# Fitting a minibinder to a mixed surface on dephospho-CoA kinase

This site posed a problem of mixed chemistry: prolines, tyrosines and a leucine lay among acidic and basic side chains, so a binder had to cover nonpolar surface without stranding charges. The target was dephospho-CoA kinase from Candidatus Berkelbacteria, possibly one domain of it, and the binder had 66 residues. Every structure and outcome below was computed, not measured.

Target sequence: MILGISGTFGGGKDTIAEYLIEKDFQHISCSDILREEARRRGLTVERENLRILGNEFLKKIGPGALAKKAVKEKTKKNLALSSVRQPGEVDYLHTIEDFKLIFVDAPIELRFERMKKRSENDPEKIEEQQMSLEDLKHREDLEMSGKSSQVLSYCKENADYLIDNSKTKEDLYKTIDKIITENK

Starting binder: QRNAPNFTAGEFGLTEEEWAKVLRKRDARVASARHVDRTGETLTFAEYEKRVPDATQEELDALIAQ

Folding the sequences together gives this model.
């Protein structure tokens, strides 16, 4: 089976991906496809290079280019596909019979609290340590007000499973286990 | 629907008939998501998918509007 992972910032996408890896899913991130291609071309993995490559793939391969490449790299029976964001990726993946899209969310205040706790004393997450609830709201509003925010709402409305991650990690795992069982 | 992308069957290597089936399943997912948002009641995608295969466009639009 192929499980796509989408959701809000701090909603639990990484927790789902990590759990699926423990369940012997192959994990591929759409954004890592771009990074690997940049490396193959001898380019630095910086934002502008990735943007140029992403536009090249869209022009040459068409909508869902990154998802198409990721599916071709599937080697295990089960694939967890993260960083599903673009409408073309969602629509392409839904042409695959055994594909299901998961959208995970939680209340923004809870997502903020979880982000602050997770980033506490982590030197790689200083920006998250300094982010206020209003900064998180502003970021999410920007994602909702432009083409990017239409992408997030598109993923939510086109998901096969809408998951509320407002409870425990164990509750999330039970929900994921049910999804795996339903799609065997 | 105005914000939905206008991809073509050819862009995914499908016939128009195959693509139309994909789009009908997409409408079932949208109907399910909007129902959850409106009521807090959960309908599975499978319940809306059962209504979609033989529905007219008017029937699909009515499910989405609920």
């Amino acid at each position: 089976m192929i499980l796509g992972i989408s959701g809000t910032f701090g909603g639990g996408k990484d927790t789902i991906a990590e759990y699926l890896i423990e369940k012997d899913f192959q994990h591929i991130s759409c954004s890592d496809i771009l990074r690997e291609e940049a490396r193959r071309r001898g380019l630095t993995v910086e934002r502008e290079n990735l943007r140029i490559l992403g536009n090249e793939f869209l022009k040459k391969i068409g909508p869902g280019a990154l998802a198409k490449k990721a599916v071709k790299e599937k080697t295990k029976k089960n694939l967890a596909l993260s960083s599903v964001r673009q409408p073309g990726e969602v629509d392409y993946l839904h042409t695959i019979e055994d594909f299901k899209l998961i959208f995970v969310d939680a209340p923004i205040e809870l997502r903020f609290e979880r982000m602050k706790k997770r980033s506490e004393n982590d030197p790689e997450k200083i920006e998250e340590q300094q982010m206020s609830l209003e900064d998180l709201k502003h970021r999410e509003d920007l994602e909702m007000s432009g083409k990017s925010s239409q992408v997030l709402s598109y993923c939510k409305e086109n998901a096969d499973y809408l998951i509320d991650n407002s409870k425990t990690k164990e509750d999330l795992y039970k929900t994921i286990d049910k999804i795996i069982t339903e799609n065997k | 629907q105005r914000n939905a992308p206008n991809f073509t069957a050819g862009e995914f290597g499908l016939t128009e008939e195959e693509w139309a089936k994909v789009l009908r399943k997409r409408d079932a997912r949208v109907a399910s998501a909007r129902h959850v948002d409106r009521t807090g009641e959960t309908l599975t995608f499978a319940e809306y998918e059962k209504r979609v295969p033989d529905a007219t466009q008017e029937e699909l639009d009515a499910l989405i509007a609920q």

Each step was compared with the reference, meaning the best design up to then, initially the starting binder. Mutated residues always belong to the binder, and the partners they touch belong to the target.

## Step 1: p.Arg34Asn

Arg34, in the binder's first helix, formed a salt bridge with the target's Glu157. The predicted outcome was a loss of affinity. No reliable pose emerged, plausibly because short, neutral asparagine could not replace the ion pair.

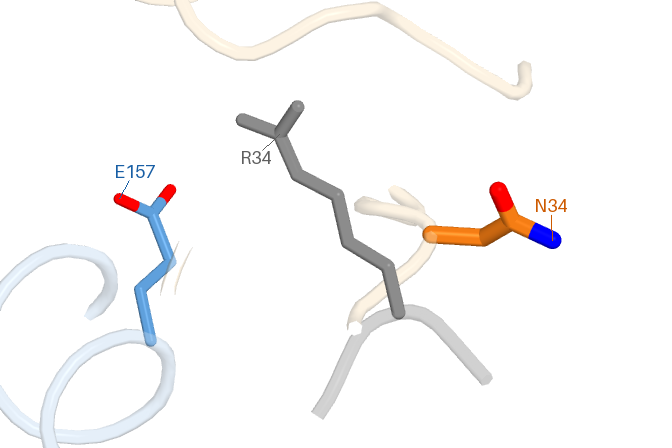
Position 34 in p.Arg34Asn beside Glu157, with the old side chain gray, the new one orange and the target blue. Throughout, dashed lines are the polar contacts of just the one model drawn; the discussion ignores those that don't recur across predictions.

## Step 2: p.Val30Gln

Val30, in the same helix, made a backbone-to-backbone hydrogen bond with Glu157. According to the structural model, the mutation decreased binding. The placement became uncertain. Glutamine has the same backbone groups, so the contacts alone did not explain this.

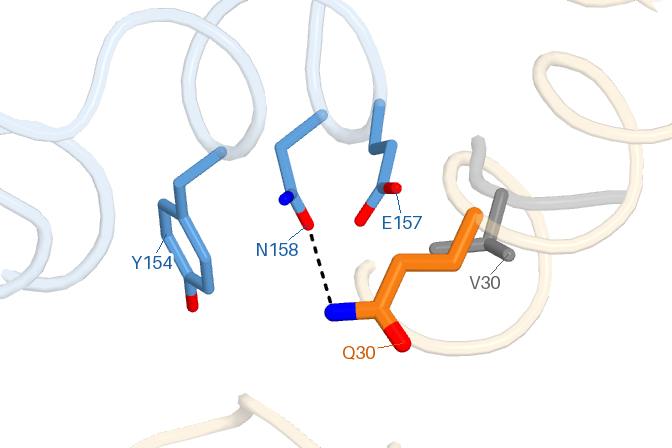
The p.Val30Gln site with target residues Tyr154, Glu157 and Asn158.

## Step 3: p.Arg26Tyr/p.Asp37Asn/p.Phe45Tyr

In the first helix, Arg26 paired with Asp91, hydrogen-bonded to Tyr154 and touched Asn158, while Asp37 paired with Lys156. Phe45, in the second helix, grazed Lys100 and Asp160. With these mutations, the binder was expected to bind less avidly. It had no dependable pose; neutralizing the salt-bridging residues was a likely cause.

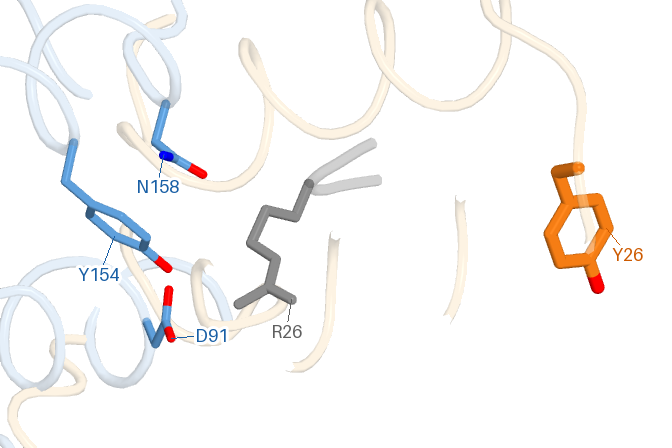
The p.Arg26Tyr site overlaid on the earlier pose, with Asp91, Tyr154 and Asn158.

## Step 4: p.Glu11Ile/p.Phe12Lys/p.Val30Tyr

In the binder's N-terminal loop, Glu11 touched Pro63 and made a backbone hydrogen bond to Lys68, and Phe12 rested against Pro63, Asp91 and Tyr92. Val30 bonded to Glu157. Here the mutations lowered predicted binding. The complex was poorly defined. Lysine may have suited the ring's partly nonpolar seat badly, though it was not tested alone.

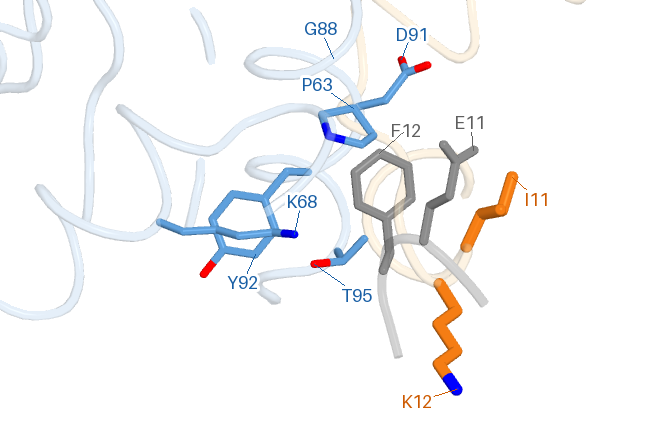
Mutations p.Glu11Ile/p.Phe12Lys overlaid on the earlier pose, near Pro63, Lys68, Asp91 and Tyr92.

## Step 5: p.Glu11Lys/p.Phe12Met/p.Arg29Ala

Glu11 and Phe12 shared Pro63. Arg29, in the first helix, paired with Asp160, hydrogen-bonded to His94 and touched Asn158. In terms of modelled binding, this was a setback relative to the reference. No trustworthy pose was found. Alanine removed both charge and reach, but the loop changes could also have mattered.

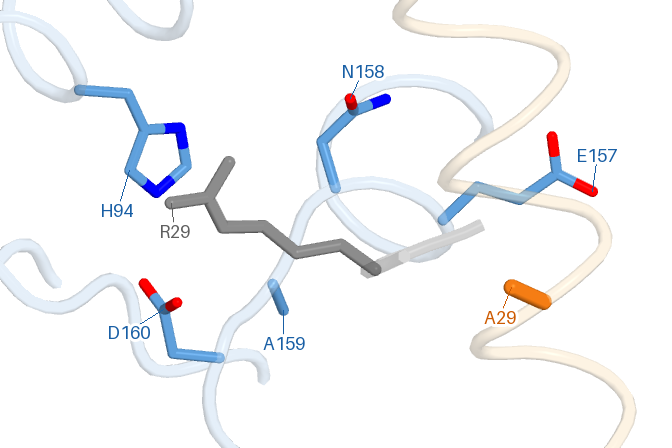
The p.Arg29Ala site overlaid on the earlier pose, with His94, Asn158 and Asp160.

## Step 6: p.Arg26Leu

Arg26 linked Asp91, Tyr154 and Asn158. For this single mutation, the prediction was a loss of affinity. The binder could not be placed with confidence. Leucine offers neither charge nor side-chain hydrogen bonds, suggesting that this spot needed arginine's polar head.

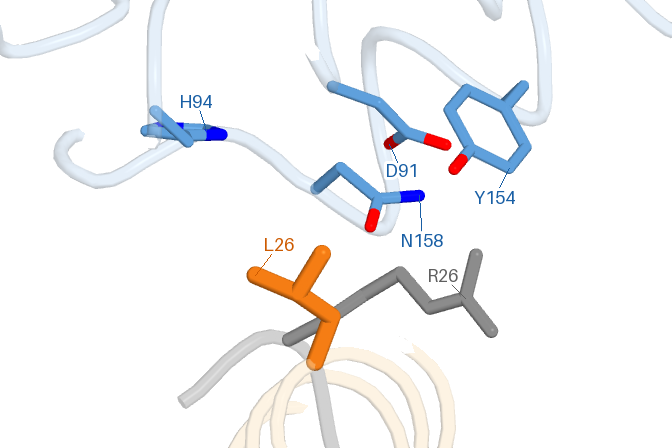
Mutation p.Arg26Leu overlaid on the earlier pose, among Asp91, His94, Tyr154 and Asn158.

## Step 7: p.Val22Phe/p.Glu58Ala

Val22, in the first helix, touched only Thr95; the binder's Glu58, in the third, had no lasting contact. According to the model, the pair greatly increased binding, and it became the reference.

Phe22 spread across Asp91, His94 and Thr95, while Ala58 stayed out of the interface. Elsewhere, the binder's Thr44 met Tyr161, Phe45 made a backbone hydrogen bond with Asp160, Arg34 added packing against Glu157, and Leu14 left Thr95. The ring probably covered helical surface that valine could not reach, although neither mutation was isolated.

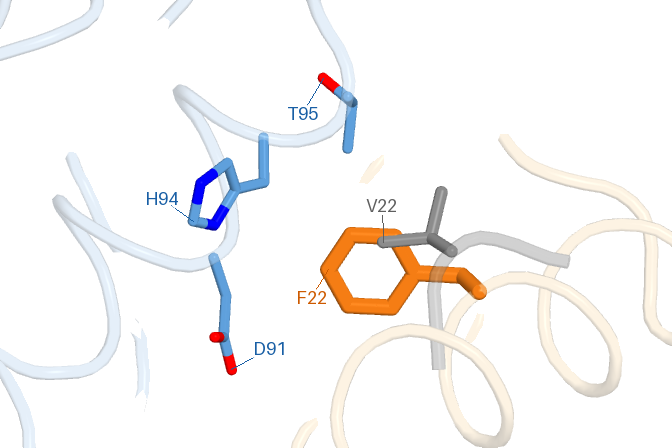
The p.Val22Phe site against target residues Asp91, His94 and Thr95.

## Step 8: p.Arg29Gln/p.Arg34Leu/p.Asp37His

These first-helix residues formed salt bridges with Asp160, Glu157 and Lys156, respectively. With the mutations, the binder was predicted to bind far less avidly. No credible pose remained, probably because charge complementarity was stripped from this whole stretch.

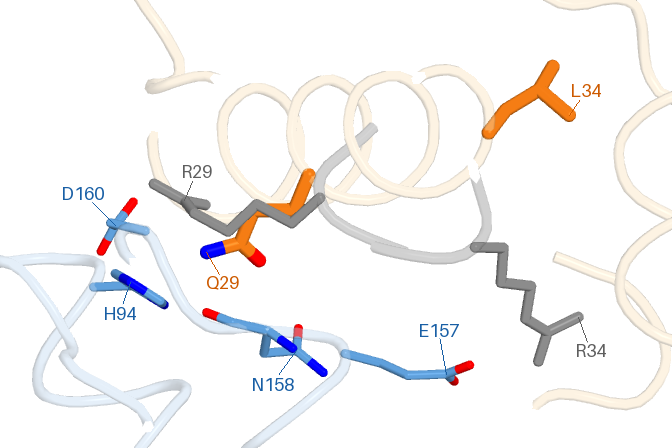
Mutations p.Arg29Gln/p.Arg34Leu overlaid on the earlier pose, with His94, Glu157, Asn158 and Asp160.

## Step 9: p.Thr44Ser

Thr44, in the loop before the second helix, lay against Tyr161 on a target strand. Here the mutation raised predicted binding and was carried forward. Ser44 kept the same contact, so the methyl group seemed dispensable, but the contacts did not explain the gain.

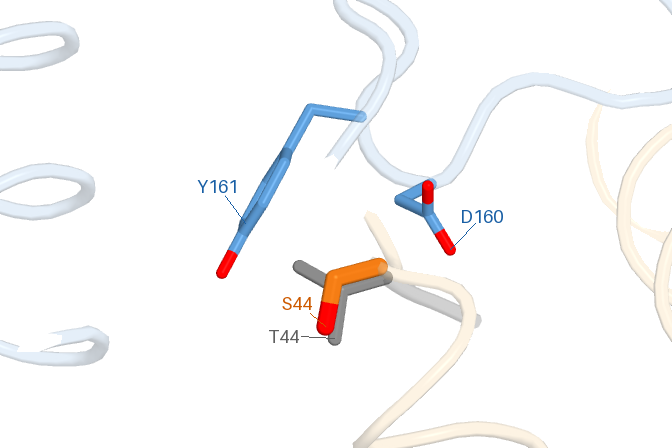
The p.Thr44Ser site beside target residues Asp160 and Tyr161.

## Step 10: p.Pro5Ile/p.Arg29Tyr/p.Arg34Asn

Pro5, in the N-terminal loop, nestled against Pro87 and Tyr154; the arginines paired with Asp160 and Glu157. For computed binding, this was a large retreat from the reference. The pose was unreliable. Asn34 had already been unfavorable alone, and losing Arg29 may have compounded that.

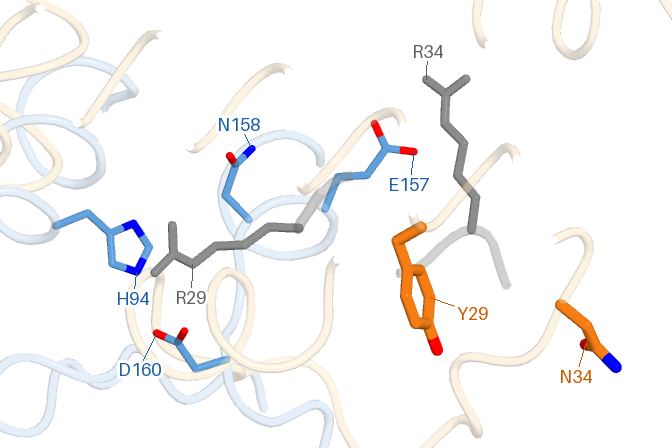
Mutations p.Arg29Tyr/p.Arg34Asn overlaid on the earlier pose, near His94, Glu157, Asn158 and Asp160.

## Step 11: p.Ser32Phe/p.Lys50Ala/p.Pro53Lys

Ser32 in the first helix, Lys50 in the second and Pro53 in a loop all lacked persistent target contacts. The predicted outcome was a gain of affinity, making this the reference.

Phe32 reached Leu162, Ala50 and Lys53 had no steady partners, and Arg29 lost its hydrogen bond to His94. Hydrophobic contact between ring and leucine was the likeliest benefit, though the other mutations may have contributed.

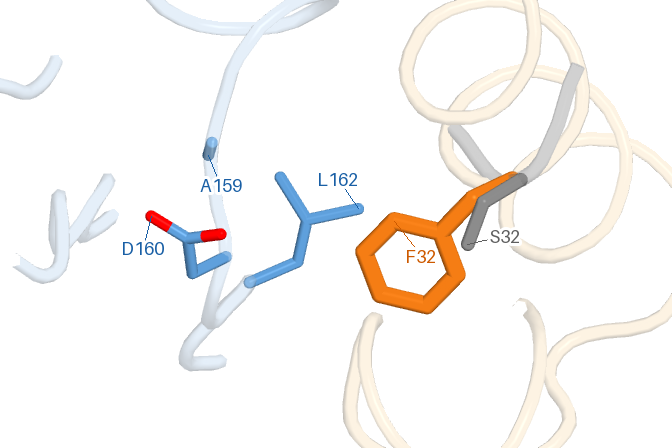
The p.Ser32Phe site with target residues Ala159, Asp160 and Leu162.

## Step 12: p.Glu11Leu/p.Phe22Gln/p.Arg29Glu

Glu11 touched Pro63, Phe22 covered Asp91, His94 and Thr95, and Arg29 paired with Asp160. According to the model, these mutations sharply decreased binding. No convincing arrangement appeared. Glu29 would be expected to repel Asp160, and the ring at 22 was gone too.

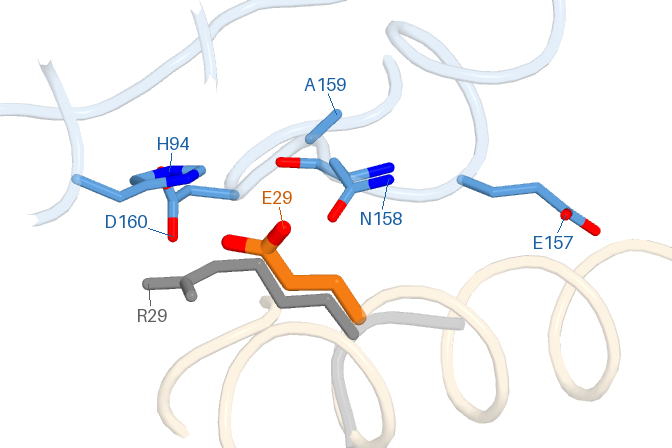
Mutation p.Arg29Glu overlaid on the earlier pose, near His94, Asn158 and Asp160.

## Step 13: p.Phe7Leu/p.Phe22Ala/p.Asp37Lys

Phe7, in the N-terminal loop, sat against Pro63, Pro87, Gly88 and Asp91. Phe22 lay over Asp91, His94 and Thr95, and Asp37 paired with Lys156. This variant was expected to bind much less avidly. Its position was unresolved, presumably because smaller side chains replaced the rings while Lys37 faced a like charge.

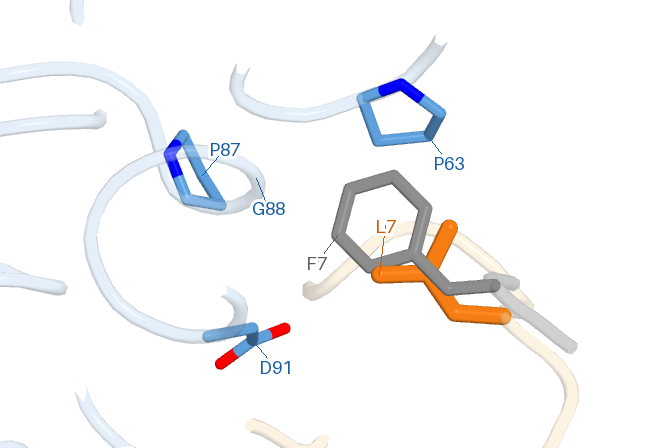
The p.Phe7Leu site with target residues Pro63, Pro87, Gly88 and Asp91.

## Step 14: p.Phe7Tyr/p.Phe22Leu/p.Asp37Leu

Phe7 occupied the patch around Gly88, Phe22 spanned Asp91 to Thr95, and Asp37 engaged Lys156. Here the mutations lowered modelled binding.

Tyr7 kept Pro63 and Gly88 and hydrogen-bonded to the Gly88 backbone, but gave up Pro87 and Asp91. Leu22 reached only Thr95, Leu37 merely leaned on Lys156, and the binder's Phe12 lost its contact with Thr95. The new hydrogen bond apparently could not offset reduced packing and a missing salt bridge.

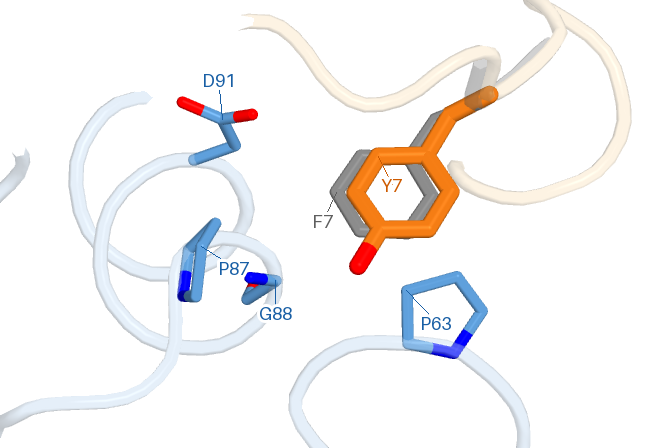
Mutation p.Phe7Tyr among target residues Pro63, Pro87, Gly88 and Asp91.

## Step 15: p.Phe7Pro/p.Val30Tyr

Phe7 covered Pro63, Pro87, Gly88 and Asp91; Val30 both touched Glu157 and bonded to its backbone. In terms of predicted binding, the pair fell behind the reference. Pro7 only brushed Asp91, and Tyr30 touched Glu157 without the backbone bond. Either loss could have been responsible.

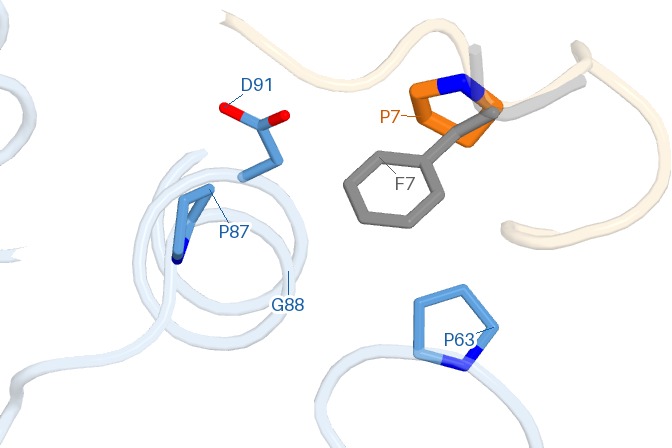
The p.Phe7Pro site facing Pro63, Pro87, Gly88 and Asp91.

## Step 16: p.Phe12Leu/p.Arg29Phe/p.Val30Leu

Phe12 contacted Pro63, Asp91, Tyr92 and Thr95, Arg29 paired with Asp160, and Val30 adjoined Glu157. The computed outcome was a large loss of affinity. No pose could be trusted. Nonpolar bulk probably could not stand in for the charge at 29, though the leucines may have shared the blame.

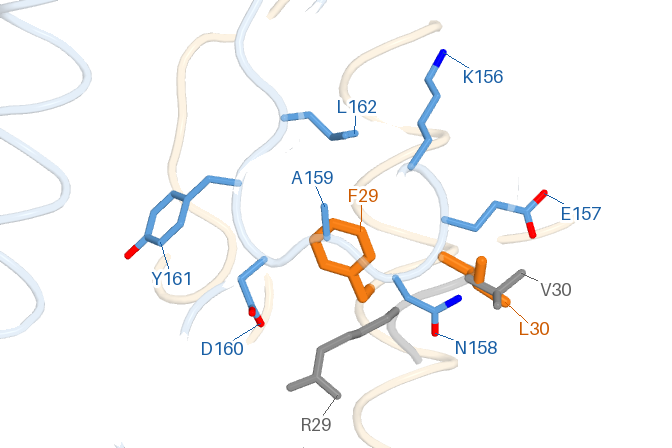
Mutations p.Arg29Phe/p.Val30Leu beside the target stretch from Lys156 to Leu162.

## Step 17: p.Phe7Tyr/p.Arg26Glu/p.Arg34Glu

Phe7 lay by Pro87 and Gly88, while Arg26 and Arg34 paired with Asp91 and Glu157. According to the model, binding decreased steeply. The binder found no well-defined position, most likely because the glutamates turned attraction into repulsion.

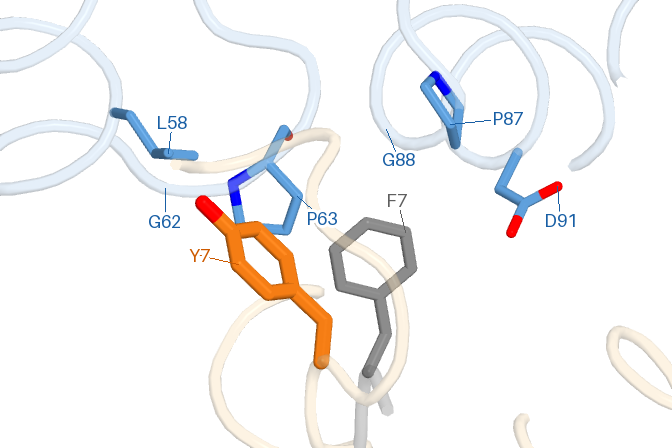
Mutation p.Phe7Tyr overlaid on the earlier pose, near Pro63, Pro87, Gly88 and Asp91.

## Step 18: p.Pro5Phe/p.Phe45His

Pro5 touched Pro87 and Tyr154; Phe45 rested on Asp160 and bonded to its backbone. With these mutations, the binder was predicted to bind far less avidly.

The pose shifted: Phe5 only skimmed Leu162, His45 moved to the target's Leu58 and Gln86, and Ser44 left Tyr161. Either mutation may have unseated the binder, and its new contacts apparently did not compensate.

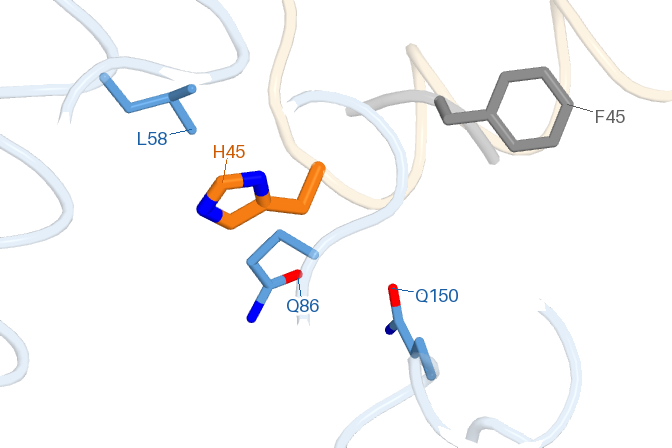
The p.Phe45His site with Leu58, Gln86 and Gln150, the old binder overlaid on the new pose.

## What the predictions favored

The best design came from step 11 and carried p.Val22Phe/p.Ser32Phe/p.Thr44Ser/p.Lys50Ala/p.Pro53Lys/p.Glu58Ala. Its interface was confidently modelled, and its predicted binding far exceeded that of the start.

Final binder: QRNAPNFTAGEFGLTEEEWAKFLRKRDARVAFARHVDRTGETLSFAEYEARVKDATQAELDALIAQ

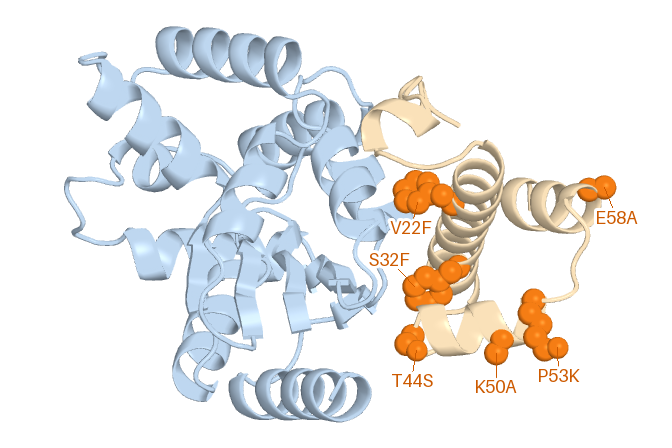
The final complex, with the target pale blue, the binder pale orange and side chains differing from the start as orange spheres.

The predictions favored complementary charges along the binder's first helix: Arg26 for the target's Asp91 and Tyr154, Arg29 for Asp160, Arg34 for Glu157, and Asp37 for Lys156. Single mutations supported Arg26 and Arg34, as well as valine at 30 and serine at 44.

Around those charges, they favored aromatic cover: Phe7 and Phe12 near the target's Pro63 and Asp91, Phe22 over His94 and Thr95, and Phe32 on Leu162, with Pro5 against Pro87 and Tyr154 and Phe45 at Asp160. These preferences came from combined mutations and were less certain individually. The changes to avoid, by these predictions, were neutralizing or reversing the paired charges, replacing the interface phenylalanines, and enlarging Val30.